Designing an antibody Fv against Stage III sporulation protein D

A helical surface crowded with charges poses an awkward problem for an antibody. Its side chains are flexible and well hydrated, so a binder has to repay the cost of ordering them and displacing their water. Our site on Stage III sporulation protein D, from Eubacteriales, is such a surface, with aspartates toward one end, a run of arginines at the other, and a few hydrophobic residues between. Every structure and binding outcome here is a computed prediction, and none has been measured.

The target sequence is: MERWAYEYFRRCEIEERCKQEAEWLLDHPKDGVRKIAGEFCISKSQVHRDLHELKHIDDDLYIQCRNILRRHRRSR

The starting Fv is: VH: QVQLVQSGAEVKKPGASVKVSCKASGYTFDDYDMHWVRQAPGQGLEWMGRIYFDTGYTKYAPRLQDRVTMTRDTSTSTVYMELSSLRSEDTAVYYCARDDINTLDYWGQGTTVTVSS VL: DVVMTQSPLSLPVTLGQPASISCKSSQSLLSADGYNYLNWFQQRPGQSPRRLIYEGSNRGSGVPDRFSGSGSGTDFTLKISRVEAEDVGVYYCMQLLKSPFTFGQGTRLEIK

Co-folded model of the target and the binder:
Amino acid sequence: MERWAYEYFRRCEIEERCKQEAEWLLDHPKDGVRKIAGEFCISKSQVHRDLHELKHIDDDLYIQCRNILRRHRRSR
Amino acid sequence: QVQLVQSGAEVKKPGASVKVSCKASGYTFDDYDMHWVRQAPGQGLEWMGRIYFDTGYTKYAPRLQDRVTMTRDTSTSTVYMELSSLRSEDTAVYYCARDDINTLDYWGQGTTVTVSS
Amino acid sequence: DVVMTQSPLSLPVTLGQPASISCKSSQSLLSADGYNYLNWFQQRPGQSPRRLIYEGSNRGSGVPDRFSGSGSGTDFTLKISRVEAEDVGVYYCMQLLKSPFTFGQGTRLEIK
């Protein structure tokens, strides 16, 4: 496989994972990063990085996810 | 208390640029996005763009994207909006407004920019 | 772009009487997270806009309880139960779900 093709497909995989985590959070707005990490079998730190990456993929979706998490902090 | 204090009125010629400042106080500057909204004389409100609190990333209205730049200075708690290649239709009052979970809860006093030949 | 349509655009009201302003969006403002991303603002003559209502129905801090918001999805209403002289101004709805964010045309409220 050519290097450019590998990097292209890897980028697509990362973007799809970020979107799937975001969509899961929108569908489960009471759940936090720990639940996402469990659902996707990744670390909480990776979930945070993936949600942050949304700014470069879909910034409206990033803002919606950030809003959900900000609302959690305020309800504590 | 939350305050957004904007720079003073500006008179510009067509083709020039203007840079408006918005100084924030009374809250943690790095926790809230800032929007810019303008209003031409006798007209409604037009959203210009947003600067994100965490990295200074920006999103602009497509109509203005080629001419608008928003920046921030965290050391002075100040947001700037610069509009280039000014036209007479850019004559407006320019507002900064703080974002708190997708609502504009506090607004600056407005800055009048007049573009005339 | 999401188009926001207000009606009426001009609203003369007798002091002490109720007022109602409609705002309709071209797309649903109800996010999957369960919130409506619809705001109402008041702009008194010569002043900056002031937030009245957020999330479709929540009053902002310091907003009198004679102001109320209702609706969901695409149809939203701002009501003033008893209009006072200080309520004169222009009222805007704004969607904050999908960029570019957009305002309604404004409704001018006047005392007749």

Numbering runs sequentially along each chain and follows no antibody scheme. Binder residues always carry VH or VL, and the rest belong to the target.

At the start, VH Tyr52 lies against Lys55, Tyr62 and Ile63, and VH Lys59 pairs with Asp59. Further along the helix, VH Asp33 pairs with Arg66, VH Asp100 with Arg70 and Arg74, and VL Glu55 with Arg71, while VH Ile101 rests on Asn67, Arg71 and Arg74. Each candidate is made from the baseline, the best design so far, and is judged against it.

We first try VH Y32Q with VH K59F, and predicted binding drops. VH position 32 only grazes Arg70 and Arg74 with either side chain. In CDR-H2, the phenylalanine still lies on Asp59 but cannot form the lysine's salt bridge. VH Arg50 takes over that pairing, yet hydrogen bonds to Tyr62 and the Lys55 backbone disappear, as does VH Phe53's packing on Arg66. A disturbed CDR-H2 is a plausible cause, though the two substitutions cannot be separated.

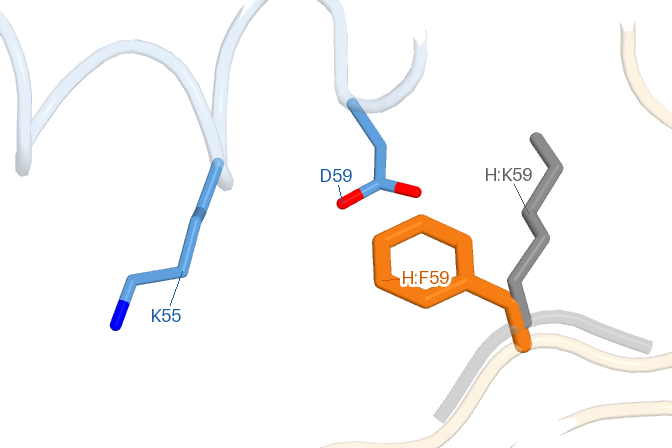
VH K59F is shown with Lys55 and Asp59, with the old side chain gray, the new one orange and target residues blue. The close-ups each come from a single predicted structure, whose polar contacts are dashed; the discussion ignores those that don't recur across predictions.

What VL Y35E with VL L97I does to modelled binding is weaken it. The glutamate in CDR-L1 lies against Arg71, as the tyrosine does, without forming a salt bridge. In CDR-L3, the isoleucine gives up the leucine's packing on Gln64. Either the missing ring or the altered branching could be responsible.

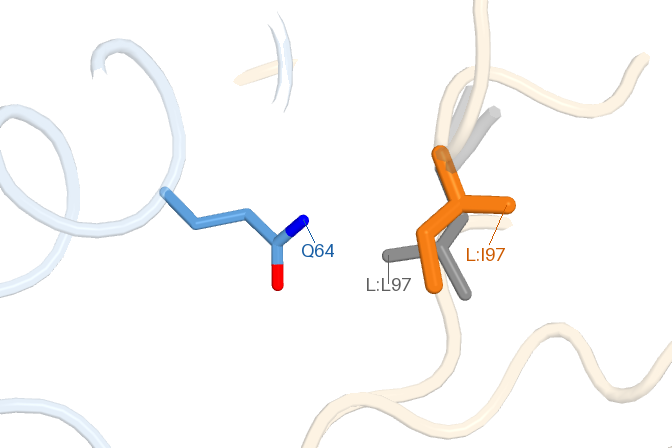
VL L97I is shown beside Gln64.

If VH I101E is introduced, the predicted verdict is impairment. This CDR-H3 residue keeps its contact with Asn67 and trades packing on Arg71 and Arg74 for salt bridges to both. Its neighbour VH Asp100, however, loses Arg70. Exposed ion pairs often barely repay their desolvation, and I suspect the aliphatic stems of these arginines are better served by a hydrocarbon.

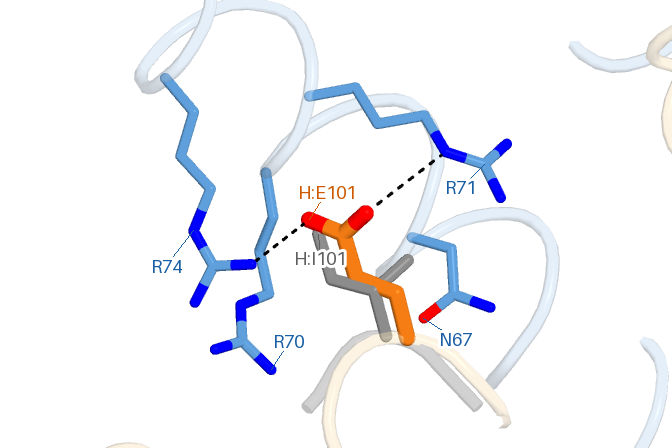
VH I101E is shown among Asn67, Arg70, Arg71 and Arg74.

We try VH I101Q with VL L97K, and computed binding falls. The glutamine hydrogen-bonds to the Asn67 backbone but no longer packs against Arg71 or Arg74, and VH Asp100 again loses Arg70. The lysine leaves Gln64 and only brushes Asp60. The result fits a hydrophobic preference at VH position 101 without isolating it.

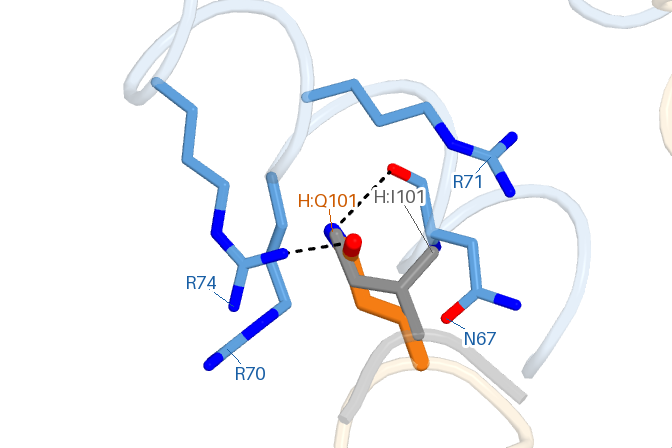
VH I101Q is shown with Asn67, Arg70, Arg71 and Arg74.

The effect of VH K59Y is to weaken predicted binding. The tyrosine scarcely reaches Asp59, so both the salt bridge and the packing go. VH Tyr57 also loses its hydrogen bond to the Lys55 backbone, and VL Ala32 leaves Leu26. A neutral ring seems a poor replacement for a flexible cation beside this aspartate.

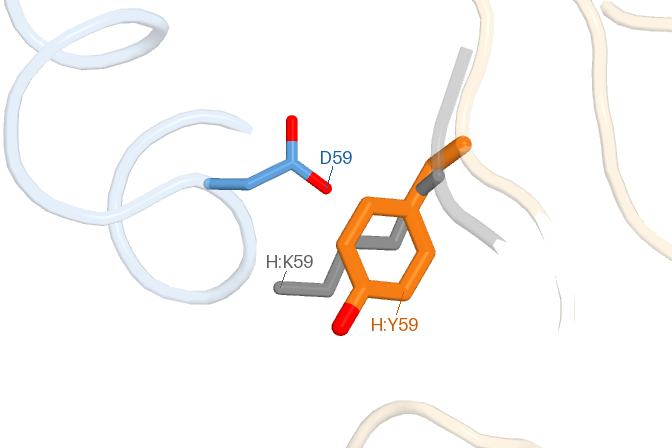
VH K59Y is shown beside Asp59.

With VH K59N and VL Y37H introduced, the computed verdict is impairment. The short, neutral asparagine largely lets go of Asp59, while the histidine stays as marginal to Asn67 and Arg71 as the tyrosine. VH Tyr57 moves its hydrogen bond to His56, and VL Ser31 and VL Leu97 release Gln64. Removing the lysine may again matter, but the histidine could contribute too.

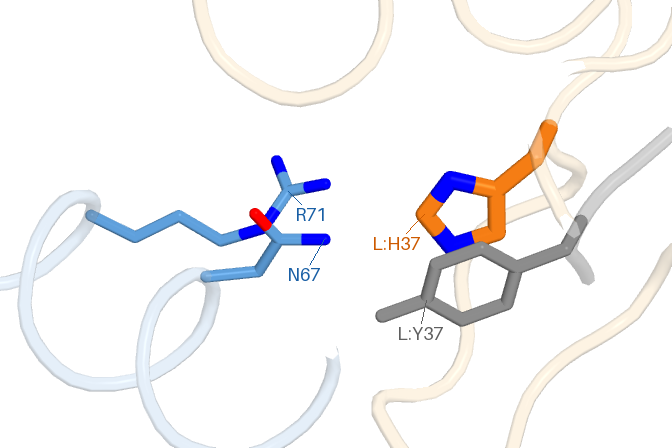
VL Y37H is shown with Asn67 and Arg71.

We try VH K59R, and predicted binding holds about steady. Arginine preserves the packing and salt bridge at Asp59 and also pairs with Asp60, although VH Tyr57 loses its bond to the Lys55 backbone. Either long cation appears to serve here. With no clear gain, the baseline keeps lysine.

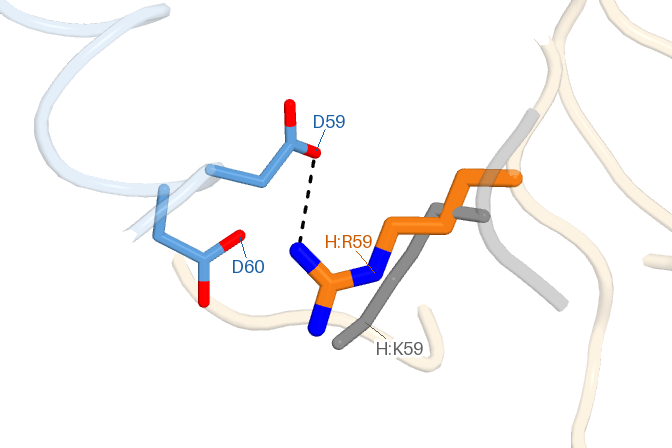
VH K59R is shown with Asp59 and Asp60.

What VH I101V does to computed binding is weaken it. Valine keeps Asn67 and Arg71, and touches Arg70 in place of Arg74. It is still hydrophobic and branched but has one carbon fewer, which suggests that the position needs volume as well.

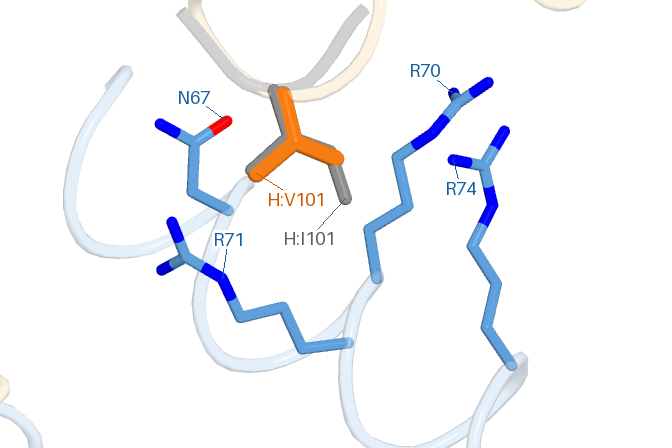
VH I101V is shown among Asn67, Arg70, Arg71 and Arg74.

If VL Y37W is introduced, the predicted verdict is improvement, and this candidate becomes the baseline. The residue's own contacts do not explain the gain, since both rings only skim Asn67 and Arg71. Elsewhere, VL Asp33 gains packing on Leu26 and Pro29 and VH Tyr57 on His56, while VL Ser31 and VL Leu97 loosen from Gln64. The larger indole may act indirectly, by altering how CDR-L1 sits.

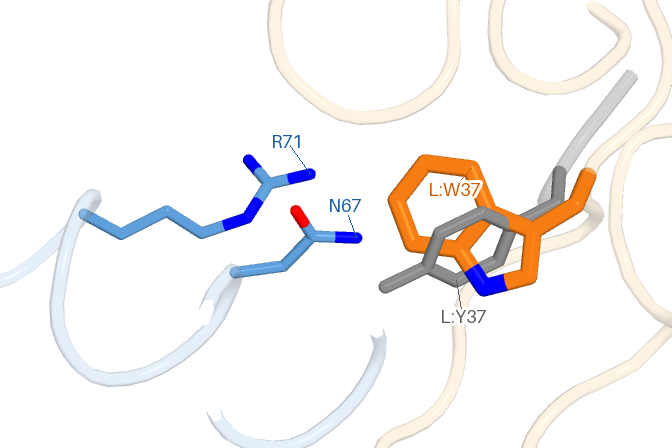
VL Y37W is shown with Asn67 and Arg71.

We try VH D54Y with VL S31F, and predicted binding drops sharply. In the baseline, VH Asp54 hydrogen-bonds to Tyr62 and pairs with Arg66, while VL Ser31 lies at the edge of Gln64. The candidate cannot be placed reliably on the target, so there are no new contacts to read. Losing the carboxylate or adding bulk at either site might be the cause.

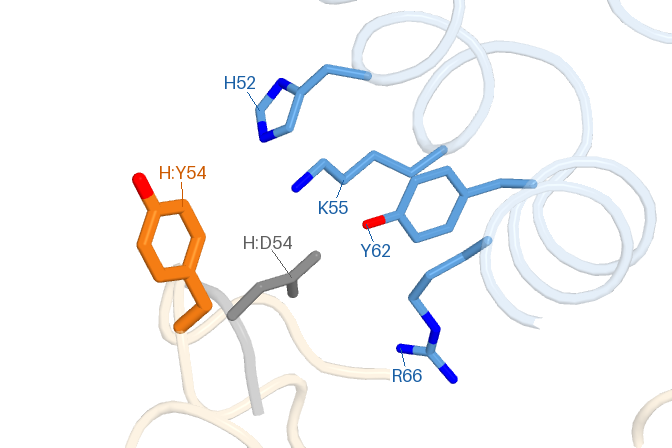
VH D54Y is shown with His52, Lys55, Tyr62 and Arg66.

The effect of VH T55D is to strengthen modelled binding, and it joins VL Y37W in the baseline. Where the CDR-H2 threonine hardly meets Lys55, the aspartate forms a salt bridge with it. VH Ile101 also adds packing on Arg70. Charge pairing is the obvious reading, but replacing a beta-branched residue could equally help the loop settle.

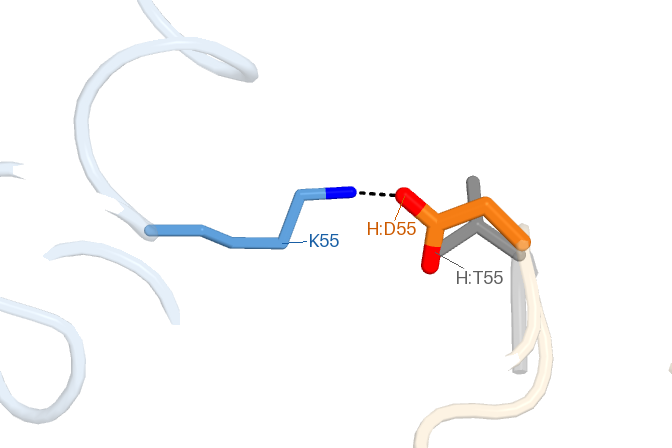
VH T55D is shown beside Lys55.

With VH I101T and VL D33R introduced, the computed verdict is severe impairment. No trustworthy model of the complex emerges. Threonine puts a smaller, polar group where isoleucine covers Asn67 and the nearby arginines. Arginine brings extra length and the opposite charge where VL Asp33 fits against Leu26, Pro29 and Ile68. Both are plausible liabilities, and their shares are unknown.

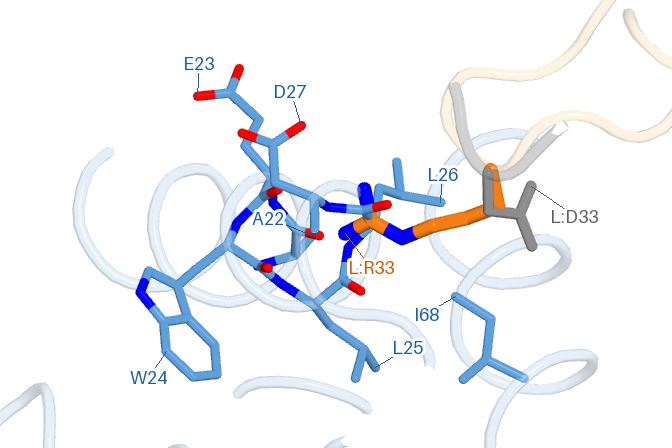
VL D33R is shown laid onto the earlier design's pose, with Ala22 through Asp27 and Ile68.

We try VL D33Y alone, and predicted binding falls steeply. The tyrosine retains Pro29 and Ile68, but both it and VL Ala32 lose Leu26. Further away, VH Ile101 leaves Arg74 and VH Tyr57 loses its bond to the Lys55 backbone. Although the surroundings are hydrophobic, I infer that a ring fits poorly here and shifts the whole Fv.

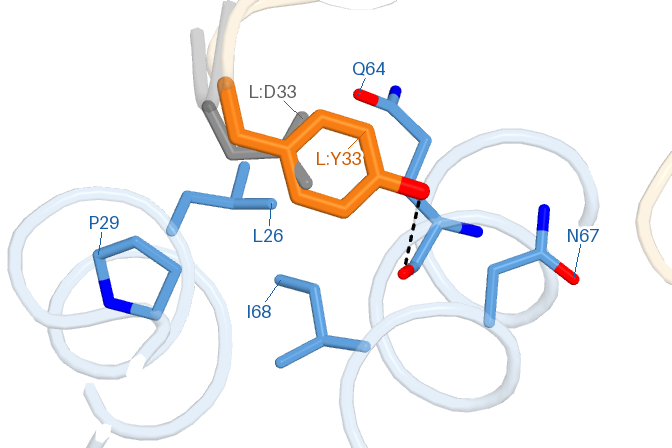
VL D33Y is shown with Leu26, Pro29, Gln64, Asn67 and Ile68.

What VH D31K with VL D33S does to modelled binding is weaken it. The backbone hydrogen bond between VH position 31 and Arg70 survives, but the lysine brings positive charge toward an already basic patch. The serine holds Ile68 and loses Leu26 and Pro29. Either change could outweigh the new hydrogen bond from VH Asp54 to His52.

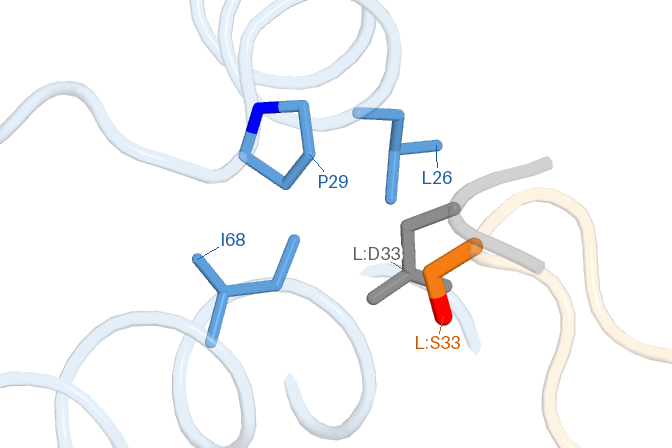
VL D33S is shown with Leu26, Pro29 and Ile68.

If VH D55Q is introduced, the predicted verdict is little change, and the aspartate stays. Glutamine makes no persistent target contact, so the Lys55 salt bridge is gone, and VL Ala32 also leaves Leu26. That bridge therefore looks dispensable. The earlier gain at this position may owe more to removing threonine than to adding a charge.

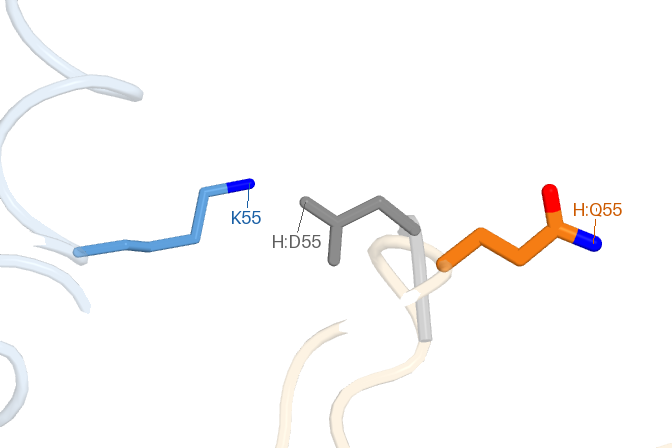
VH D55Q is shown beside Lys55.

We try VH I101L, and computed binding stays about level, so the baseline keeps isoleucine. Leucine covers Asn67, Arg70 and Arg71 but not Arg74. Valine has those same partners and fares worse, albeit on an earlier baseline. Hydrophobic volume thus explains the series better than contact with Arg74 does.

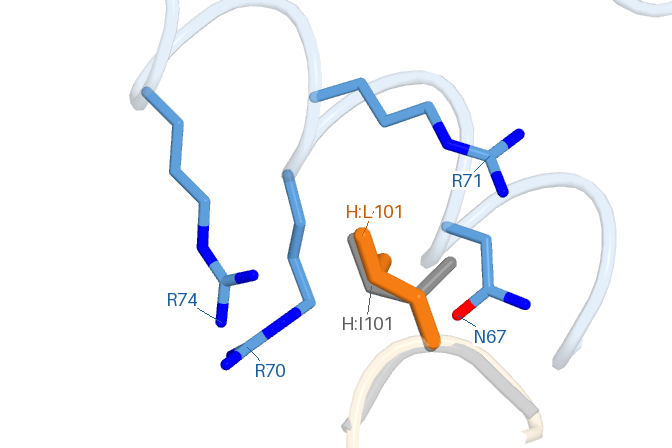
VH I101L is shown among Asn67, Arg70, Arg71 and Arg74.

The effect of VH F53Y with VL F101Y is to strengthen predicted binding, and both are carried forward. Each adds a hydroxyl to a ring, yet neither makes a new hydrogen bond to the target. VH Tyr53 keeps Arg66 and loses Arg70, and VL Tyr101 in CDR-L3 remains on the fringe of Asp60. VL Ala32 leaves Leu26, and VH Lys59 even loses its salt bridge to Asp59. The contacts do not account for this gain, and neither substitution can take the credit alone.

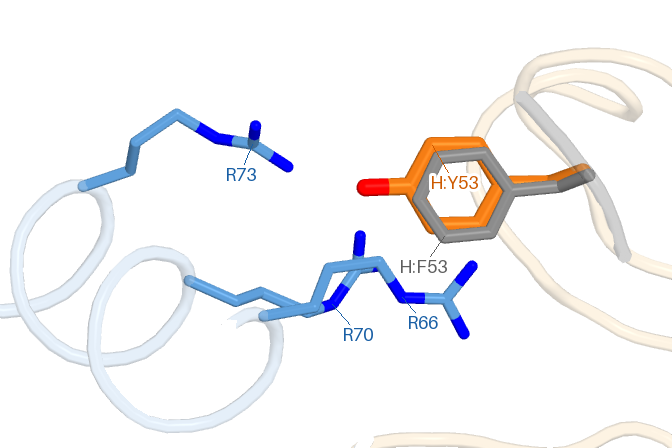
VH F53Y is shown with Arg66, Arg70 and Arg73.

The best design carries VH F53Y, VH T55D, VL Y37W and VL F101Y. It is predicted to bind far better than the starting Fv, and its interface is modelled with confidence.

Its sequence is: VH: QVQLVQSGAEVKKPGASVKVSCKASGYTFDDYDMHWVRQAPGQGLEWMGRIYYDDGYTKYAPRLQDRVTMTRDTSTSTVYMELSSLRSEDTAVYYCARDDINTLDYWGQGTTVTVSS VL: DVVMTQSPLSLPVTLGQPASISCKSSQSLLSADGYNWLNWFQQRPGQSPRRLIYEGSNRGSGVPDRFSGSGSGTDFTLKISRVEAEDVGVYYCMQLLKSPYTFGQGTRLEIK

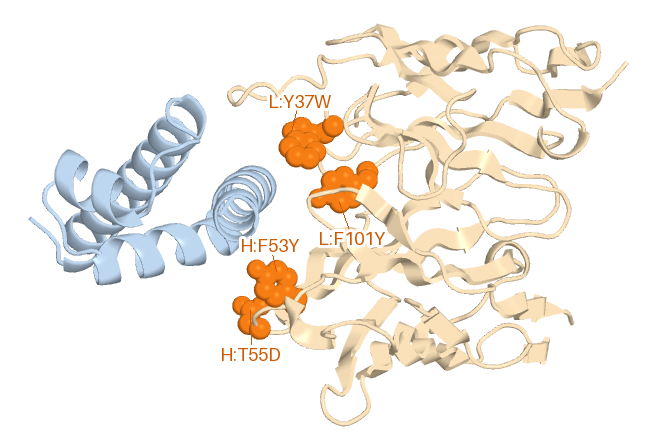
The whole final complex is shown with the target pale blue, the binder pale orange and the side chains that differ from the start as orange spheres.

For this target, the predictions favor a binder that meets the arginines with both carboxylates and hydrocarbon. VH Asp33, VH Asp100 and VL Glu55 supply the charge pairs, while VH Tyr52 and VH Tyr57 cover the stretch from Lys55 to Ile63, although none of these is tested by substitution. Among the arginines, VH position 101 does best with isoleucine or leucine, and worse with valine or glutamate. Aspartate is the choice to keep at VL position 33, against Leu26, Pro29 and Ile68, and on less direct evidence at VH position 54, beside Tyr62.

Around that core, the predictions favor tryptophan at VL position 37, aspartate or glutamine at VH position 55, and tyrosines together at VH position 53 and VL position 101. VH position 59 prefers lysine or arginine, even though its salt bridge is absent from the best design. The changes to avoid are rings at VL position 33 or VH position 59, and any trade of hydrophobic bulk at VH position 101 for polar contacts, however well the charges seem to match.